User: The target is an Immunity protein 35 domain-containing protein from Spirosoma, possibly a single domain of it.

Target sequence: MLTFESARELAQSYIHKMNENHVDYDPVYLSYLRRNDPTYTQVKTTLVLTDSQEESFGWIFFYNSKEFLETGNLSYALGGNSPIIINKQTGELWETGTAHPVEYYIEKYKAKIKTV

Starting minibinder: MSPAERERRYEQRLKQLKEVRGMIAEFREAAAEAAAGEIPLRVVEILFERLGGAMQIVWRFMKDVEGFLDNPEARRVYDLGQEVVREFRALQ

Backbone model:
């Protein structure tokens, strides 16, 4: 069974991998932004863990861009920055979503592991 | 958490709620433009994802700041967010 620190290390490793491949703006979205301001460019952001929440099955880790945390400007907030579930027994990582409150994804995950 | 830190976080959350309302308005304008064929639906999808991320941050901290859940603006933004989810589903 994982400790919190081990689970946090797994989440940090996942975030690190995302930072290596991270592209801030989808080209379609950048084109949309440029319709009103042609000088608009890619915004480079760095992902960091922000918070965690303990559950019966393990932990939920939240993350966002360092730039958003420093400025409070939601323009730096990532689209699709889904919280990460780490299972304390298996070390399994499961990416949630942002279309619903985190409670929705917690219940969905509990139902998932109940059938396994 | 100190009273001063709690007040600072409360004010920060109020500012973020105002920005989320702006993101909701932007989503709705883009949805109308996409329905009119003026922009790709993909733009609306991206705006929805960004709004969801921002709202999840706000909802995550609503429990951490005493009195924030009782704030009428926070409750209205929550209701608007649920409306947007339904609006997005209707576009798909």
């Amino acid at each position: 069974m994982l400790t919190f620190e081990s689970a946090r290390e797994l989440a940090q490793s996942y975030i690190h991998k995302m930072n290596e491949n991270h592209v801030d703006y989808d080209p379609v979205y950048l084109s949309y932004l440029r319709r009103n301001d042609p000088t608009y460019t890619q915004v480079k952001t760095t992902l960091v863990l922000t918070d965690s929440q303990e559950e019966s099955f393990g932990w939920i880790f939240f993350y966002n861009s360092k730039e958003f945390l420093e400025t409070g400007n939601l323009s730096y907030a990532l689209g699709g920055n889904s919280p990460i579930i780490i299972n304390k027994q298996t070390g399994e990582l499961w990416e949630t979503g942002t279309a619903h409150p985190v409670e929705y994804y917690i219940e969905k995950y509990k139902a998932k592991i109940k059938t396994v | 958490m100190s009273p001063a830190e709690r007040e600072r976080r409360y004010e920060q959350r109020l500012k973020q709620l105002k920005e989320v309302r702006g993101m909701i308005a932007e989503f709705r304008e883009a949805a109308a433009e996409a329905a009119a064929g003026e922009i790709p639906l993909r733009v609306v999808e991206i705006l929805f994802e960004r709004l969801g991320g921002a709202m999840q941050i706000v909802w995550r901290f609503m429990k951490d700041v005493e009195g924030f859940l009782d704030n009428p603006e926070a409750r209205r933004v929550y209701d608007l967010g649920q409306e947007v989810v339904r609006e997005f589903r209707a576009l798909q």

How does this design sit on the target?

Expert: All structures and outcomes here are computed rather than measured, so real binding may differ. The binder's second helix supplies most of the interface. At one end, its R42 forms a salt bridge with target D26, while V43, I46, L47 and R50 cover the patch around target Y29 and Y32. Further along, binder Q56 hydrogen-bonds to the target backbone, I57 meets target F68, and R60 and K63 pair with target D51 and E103. From the first helix, E19 reaches target L74 and E33 pairs with target R35.

User: Is A54G in the binder likely to harm binding?

Expert: No, it is predicted to be neutral. Neither alanine nor glycine makes a steady target contact at this second-helix position. Elsewhere, binder E19 loses its hydrogen bond to the backbone of target L74 but meets target G72, and binder W59 reaches target H100. The starting design remains the running best.

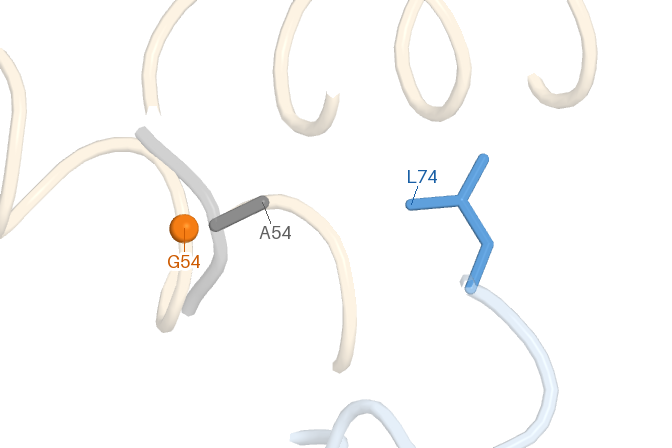
A54G beside target L74, with the old side chain in gray, the new in orange and the target in blue. These views use one predicted model apiece and draw its polar contacts as dashes; the text follows the consensus of the predictions, so the two can differ.

User: Any binding benefit from E26N/I46E?

Expert: No predicted benefit and no harm, so neither is kept. In the first helix, N26 gives up a faint contact with target Y32. In the second, E46 still lies against target Y29 but leaves target D26, as might be expected of two acids. A new hydrogen bond from binder R50 to target Y25 may compensate.

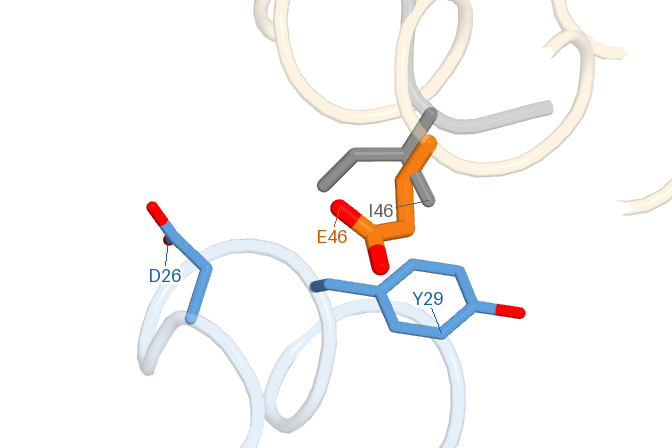
I46E with target D26 and Y29.

User: R42G/Q56E would impair recognition of the target. True?

Expert: True, recognition is predicted to suffer, and the mutant is dropped. Glycine at 42 removes the salt bridge to target D26 and the contact with V28. Glutamate at 56 loses the packing against target P83 and the hydrogen bonds to the backbone of G97 and H100. The second helix thus lets go in two places, and either could account for the decline.

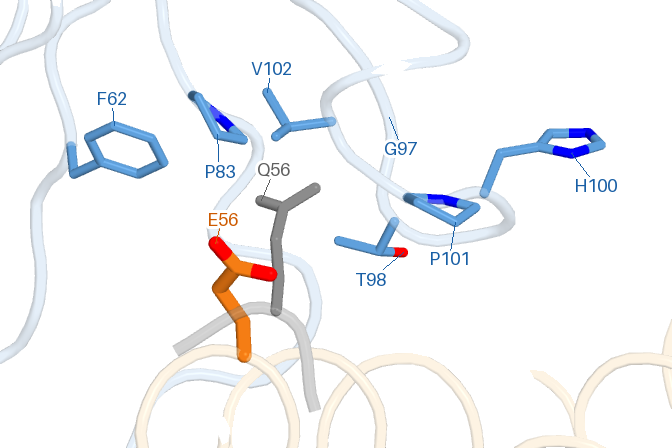
Q56E among target P83, G97, H100 and their neighbours.

User: Would I39S/K63E bind any differently from the running best?

Expert: Yes, it is predicted to bind far more weakly, and is discarded. Beforehand, I39 in the binder's loop rests on target Y32, and K63 pairs with target E103. Serine offers less hydrophobic surface, and glutamate could repel E103. These are only inferences, since the mutant cannot be placed reliably on the target.

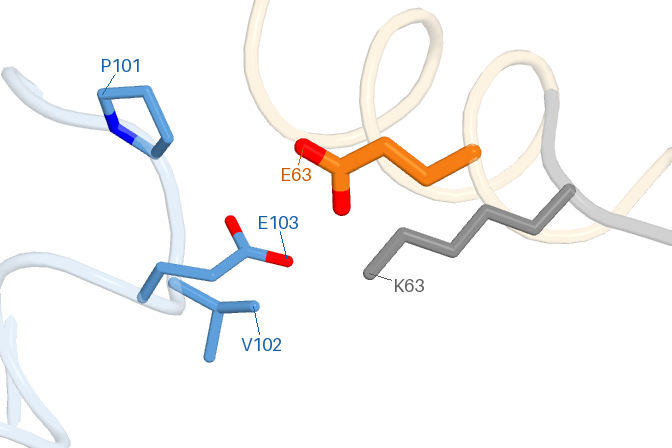
K63E near target P101, V102 and E103, with the mutant laid onto the earlier design's pose.

User: True or false: E33I/R89V strengthens binding.

Expert: False; predicted binding is essentially unchanged, and the running best stands. Isoleucine at 33 cannot form the salt bridge and only grazes target R35, while valine at 89, in the third helix, loses a slight contact with target H100. Binder I39 and W59 take up contacts with those same target residues, perhaps offsetting the losses.

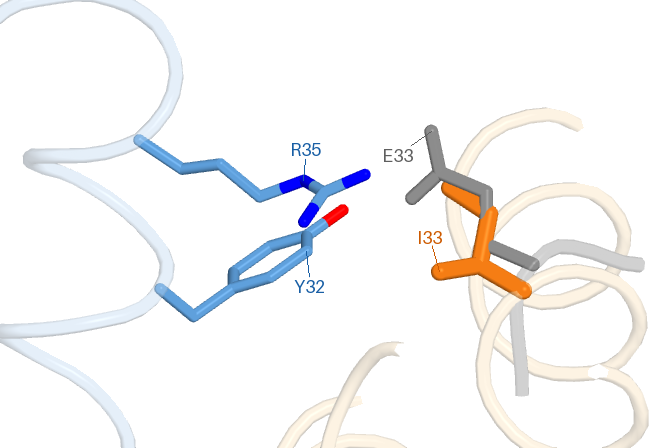
E33I with target Y32 and R35.

User: Is I46K/Q56M likely to be harmful?

Expert: No, the prediction is neutral, and the pair is not carried forward. Like isoleucine, K46 lies against target D26 and Y29, plausibly using the hydrocarbon stretch of its side chain. M56 keeps the contact with target P83 but loses the hydrogen bonds to the target backbone, which suggests that they are dispensable in this setting.

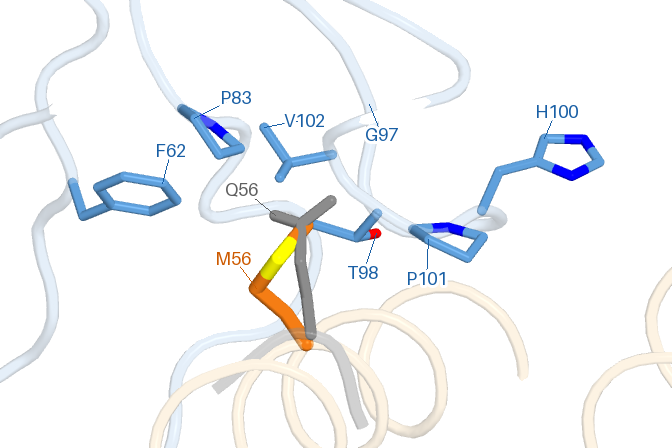
Q56M among target P83, G97, H100 and their neighbours.

User: Does G52A/F88Y bring any binding benefit?

Expert: Yes, a predicted benefit, and this becomes the running best. The contacts explain little: A52 in the second helix only brushes target T98, as glycine does, and position 88 in the third has no steady target contact with either ring. Alanine may stabilize the helix, but neither substitution can be credited alone. Elsewhere, binder Q16 gains a hydrogen bond to the backbone of target G72, and I57 reaches target L74. Binder Q56 leaves target P83, and K63 loses its salt bridge.

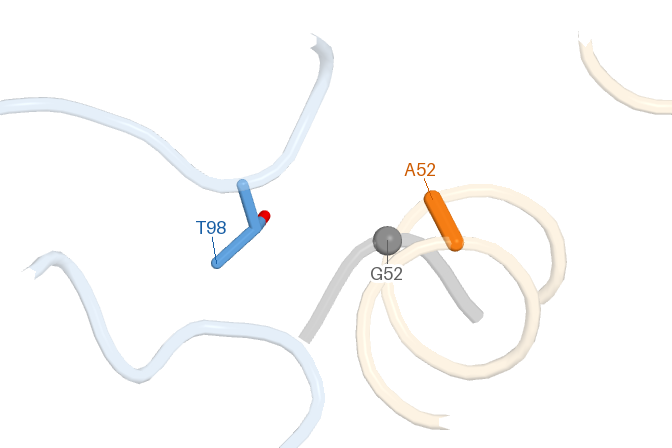
G52A beside target T98.

User: E26D would impair recognition. Is that true?

Expert: Not true; modelled recognition stays steady. Glutamate at this first-helix position skims target Y29 and Y32, and the shorter aspartate skims only Y32. With the charge preserved and so little contact at stake, there seems little to lose. The binder keeps E26.

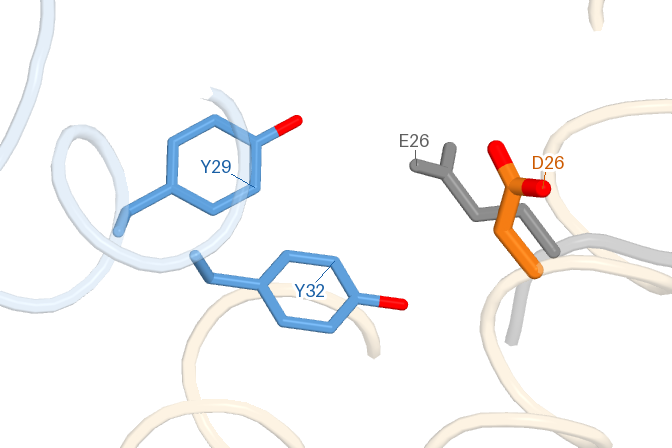
E26D with target Y29 and Y32.

User: Would G53E change how well the binder holds the target?

Expert: Yes, it is predicted to bind more strongly, and joins the running best. Glycine, midway along the second helix, scarcely reaches target T98. Glutamate fits against target L78, G80 and T98 and hydrogen-bonds to the backbone of G80 and N81. It probably fills vacant space while offering its carboxylate to the loop's backbone NH groups. Binder M23 and R50 also settle against target L78, and R50 hydrogen-bonds to target Y29, although binder I39 leaves target Y32.

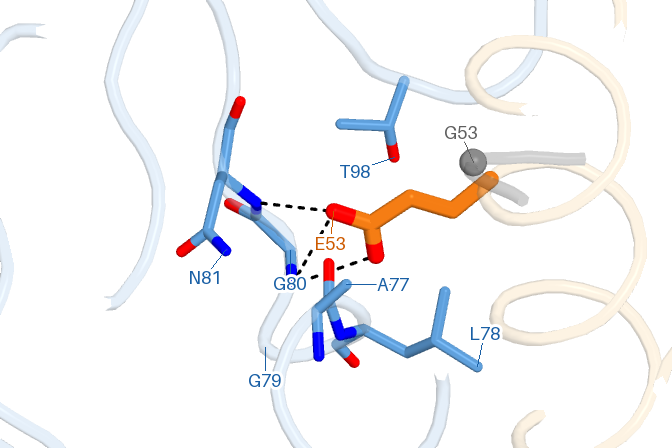
G53E with target L78, G80, N81 and T98.

User: True or false: A52H strengthens binding.

Expert: False; predicted binding gets weaker, so A52 stays. In the running best, alanine rests on target A99. Histidine keeps that contact, adds target H100 and hydrogen-bonds to the backbone of T98. However, binder Q56 loses target H100 and I57 loses target A77. The ring may win its own contacts at the expense of the helix's overall fit.

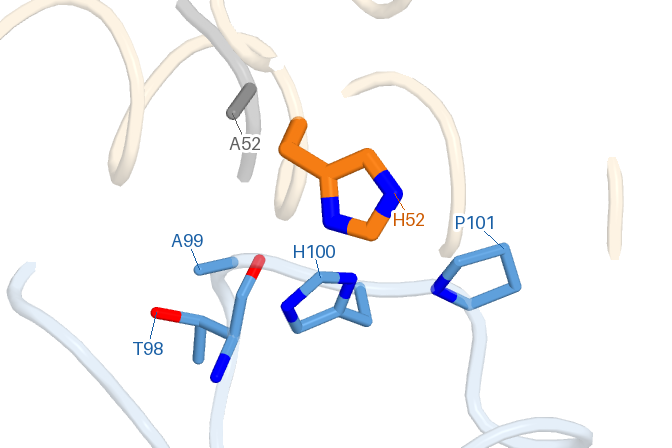
A52H with target T98, A99, H100 and P101.

User: Is R42I/I57W likely to hurt binding?

Expert: Yes, the predicted harm is large, and both are rejected. I42 still meets target V28 but cannot form the salt bridge with D26. Binder I57 nestles among target F68, L74 and A77, whereas tryptophan retains only F68, suggesting that it is too bulky for this hydrophobic patch. The costs of the two substitutions cannot be separated.

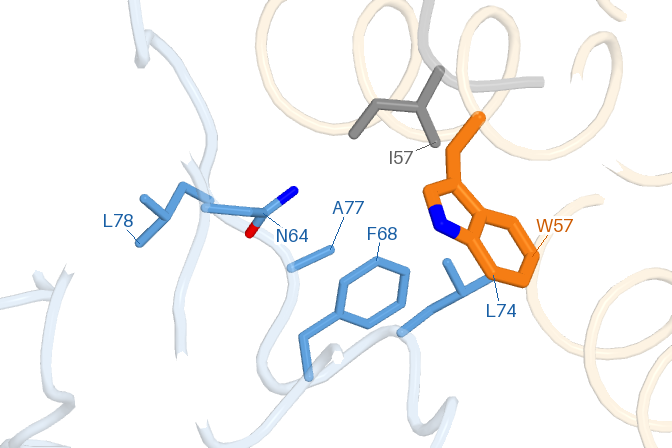
I57W with target F68, L74, A77 and nearby residues.

User: Any benefit from Q12N/E26L?

Expert: None. It is a predicted liability and is left behind. Position 12, in the first helix, stays in marginal contact with target T71 and G72. L26 now presses against target Y32, and binder A30, E33 and I39 also engage that ring. Meanwhile, binder R50 loses both its hydrogen bond and its packing with target Y29, and Q56 leaves target H100. Tightening around one tyrosine may disturb more useful contacts elsewhere, though Q12N could contribute too.

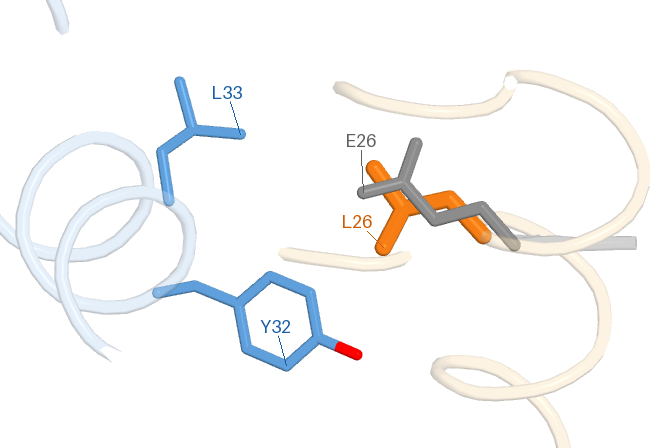
E26L beside target Y32 and L33.

User: L47F/A52L would impair recognition. True?

Expert: Not true; recognition is expected to hold steady, and the running best is unchanged. F47 covers target Y29 and Y32 as leucine does, and L52 rests on target A99 as alanine does. The larger hydrophobic side chains appear to do the same jobs. Since leucine is tolerated at 52 here, histidine's trouble may lie in its shape or polarity more than its size.

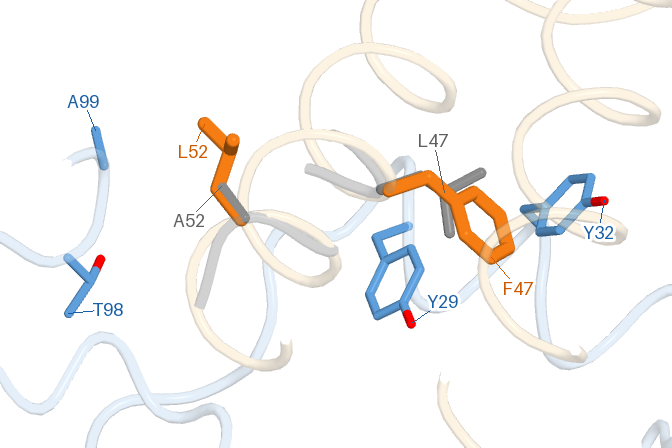
L47F/A52L with target Y29, Y32, T98 and A99.

User: Would E19D/A54G bind any differently from the running best?

Expert: Yes, more strongly in the prediction, and both are carried forward. D19 stays against target L74 but loses the hydrogen bond to its backbone. A54 by now packs against target L78, while glycine only grazes L74 and L78. The gains appear elsewhere: binder E26 hydrogen-bonds to target Y32, R89 does so to target H100, and P40 meets target V28. Smaller residues may let the helices settle better. A54G alone is neutral in the starting design, so the benefit could reflect E19D, the combination or the changed surroundings.

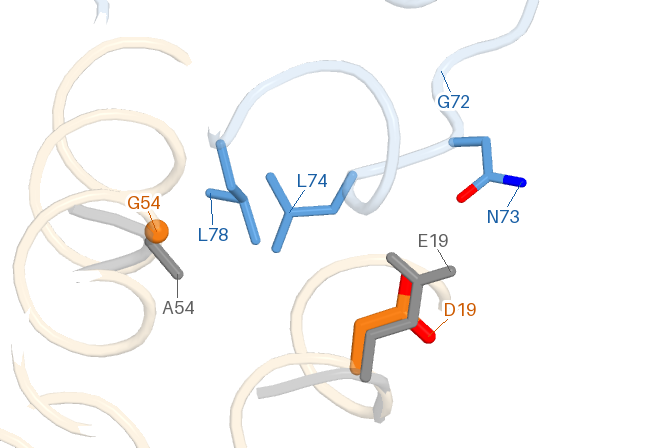
E19D/A54G with target G72, N73, L74 and L78.

User: True or false: K18E/G22D strengthens binding.

Expert: False; computed binding gets weaker, and the mutant is set aside. Neither first-helix position contacts the target steadily before or after, so direct contacts do not explain it. Added negative charge near binder D19 and E26 might unsettle the helix. Binder E26 does lose its hydrogen bond to target Y32, and P40 leaves target V28.

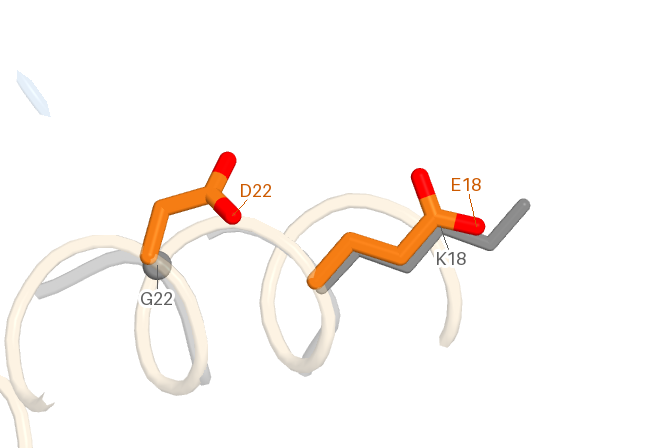
K18E/G22D, with no target residue close enough to be drawn.

User: Is K15S/Q16N likely to be harmful?

Expert: No, it is predicted to be neutral, and the running best stays. Position 15 in the first helix makes no lasting target contact as lysine or serine. Next to it, N16 preserves glutamine's hydrogen bond to the backbone of target G72, so either amide seems to serve.

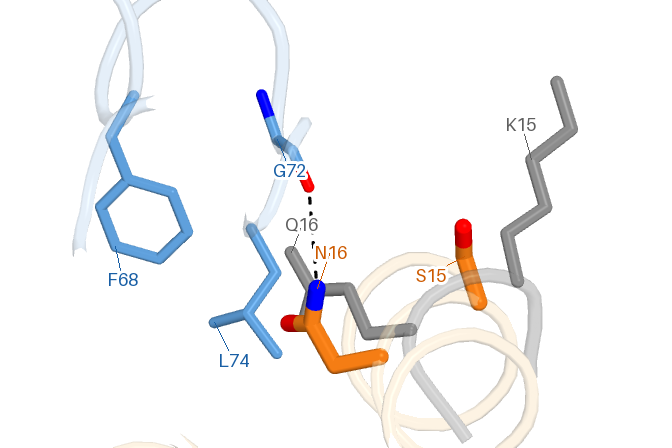
K15S/Q16N with target F68, G72 and L74.

User: Any binding benefit from E7R/R89E?

Expert: Neither benefit nor harm is predicted, so the pair is not kept. Position 7, early in the first helix, has no steady target contact either way. Glutamate at 89 loses arginine's hydrogen bonds to target H100 and the backbone of A99, along with its packing against H100. The contacts do not explain why this costs so little.

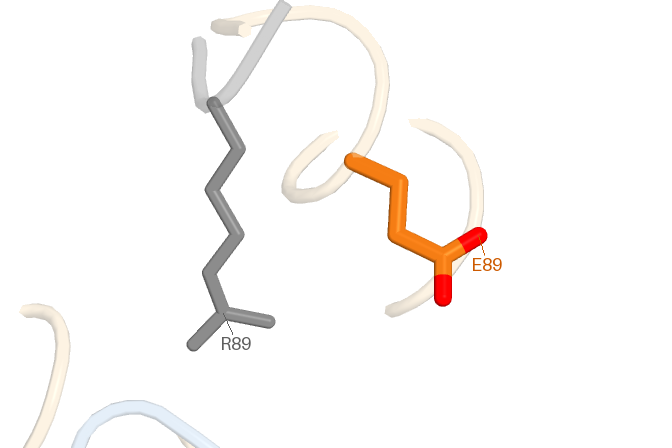
R89E, with the old binder laid onto the new pose and no target residue close enough to be drawn.

User: Which design is best overall?

Expert: The one carrying E19D/G52A/G53E/A54G/F88Y. It is predicted to bind far better than the starting design, and its interface is modelled with confidence.

Its sequence: MSPAERERRYEQRLKQLKDVRGMIAEFREAAAEAAAGEIPLRVVEILFERLAEGMQIVWRFMKDVEGFLDNPEARRVYDLGQEVVREYRALQ

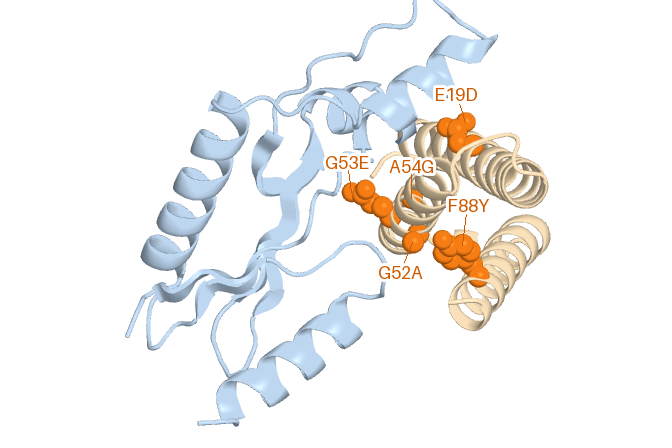
The final complex, with the target in pale blue, the binder in pale orange and side chains that differ from the start as orange spheres.

User: What does this target want from a binder?

Expert: The predictions favor an interface carried by the second helix. The clearest gain is glutamate at binder 53, reaching the backbone of target G80 and N81. They also favor arginine at 42 facing target D26 and a compact hydrophobic residue at 57 against target F68, L74 and A77, though that evidence comes from paired substitutions. Binder V43, I46, L47 and R50 cover the patch around target Y29 and Y32, with some latitude at 46 and 47. Alanine suits 52 and leucine is tolerated, while glycine at 54 does well together with aspartate at 19.

The first helix lends support through an amide at 16 for the backbone of target G72, methionine at 23 for target L78 and an acid at 26 near target Y32. The contacts of binder E33 and R89 appear dispensable.

The predictions disfavor histidine at 52 and the pairs R42G/Q56E, Q12N/E26L and K18E/G22D, and especially I39S/K63E and R42I/I57W. They suggest avoiding side chains that add local contacts while loosening the second helix's fit elsewhere.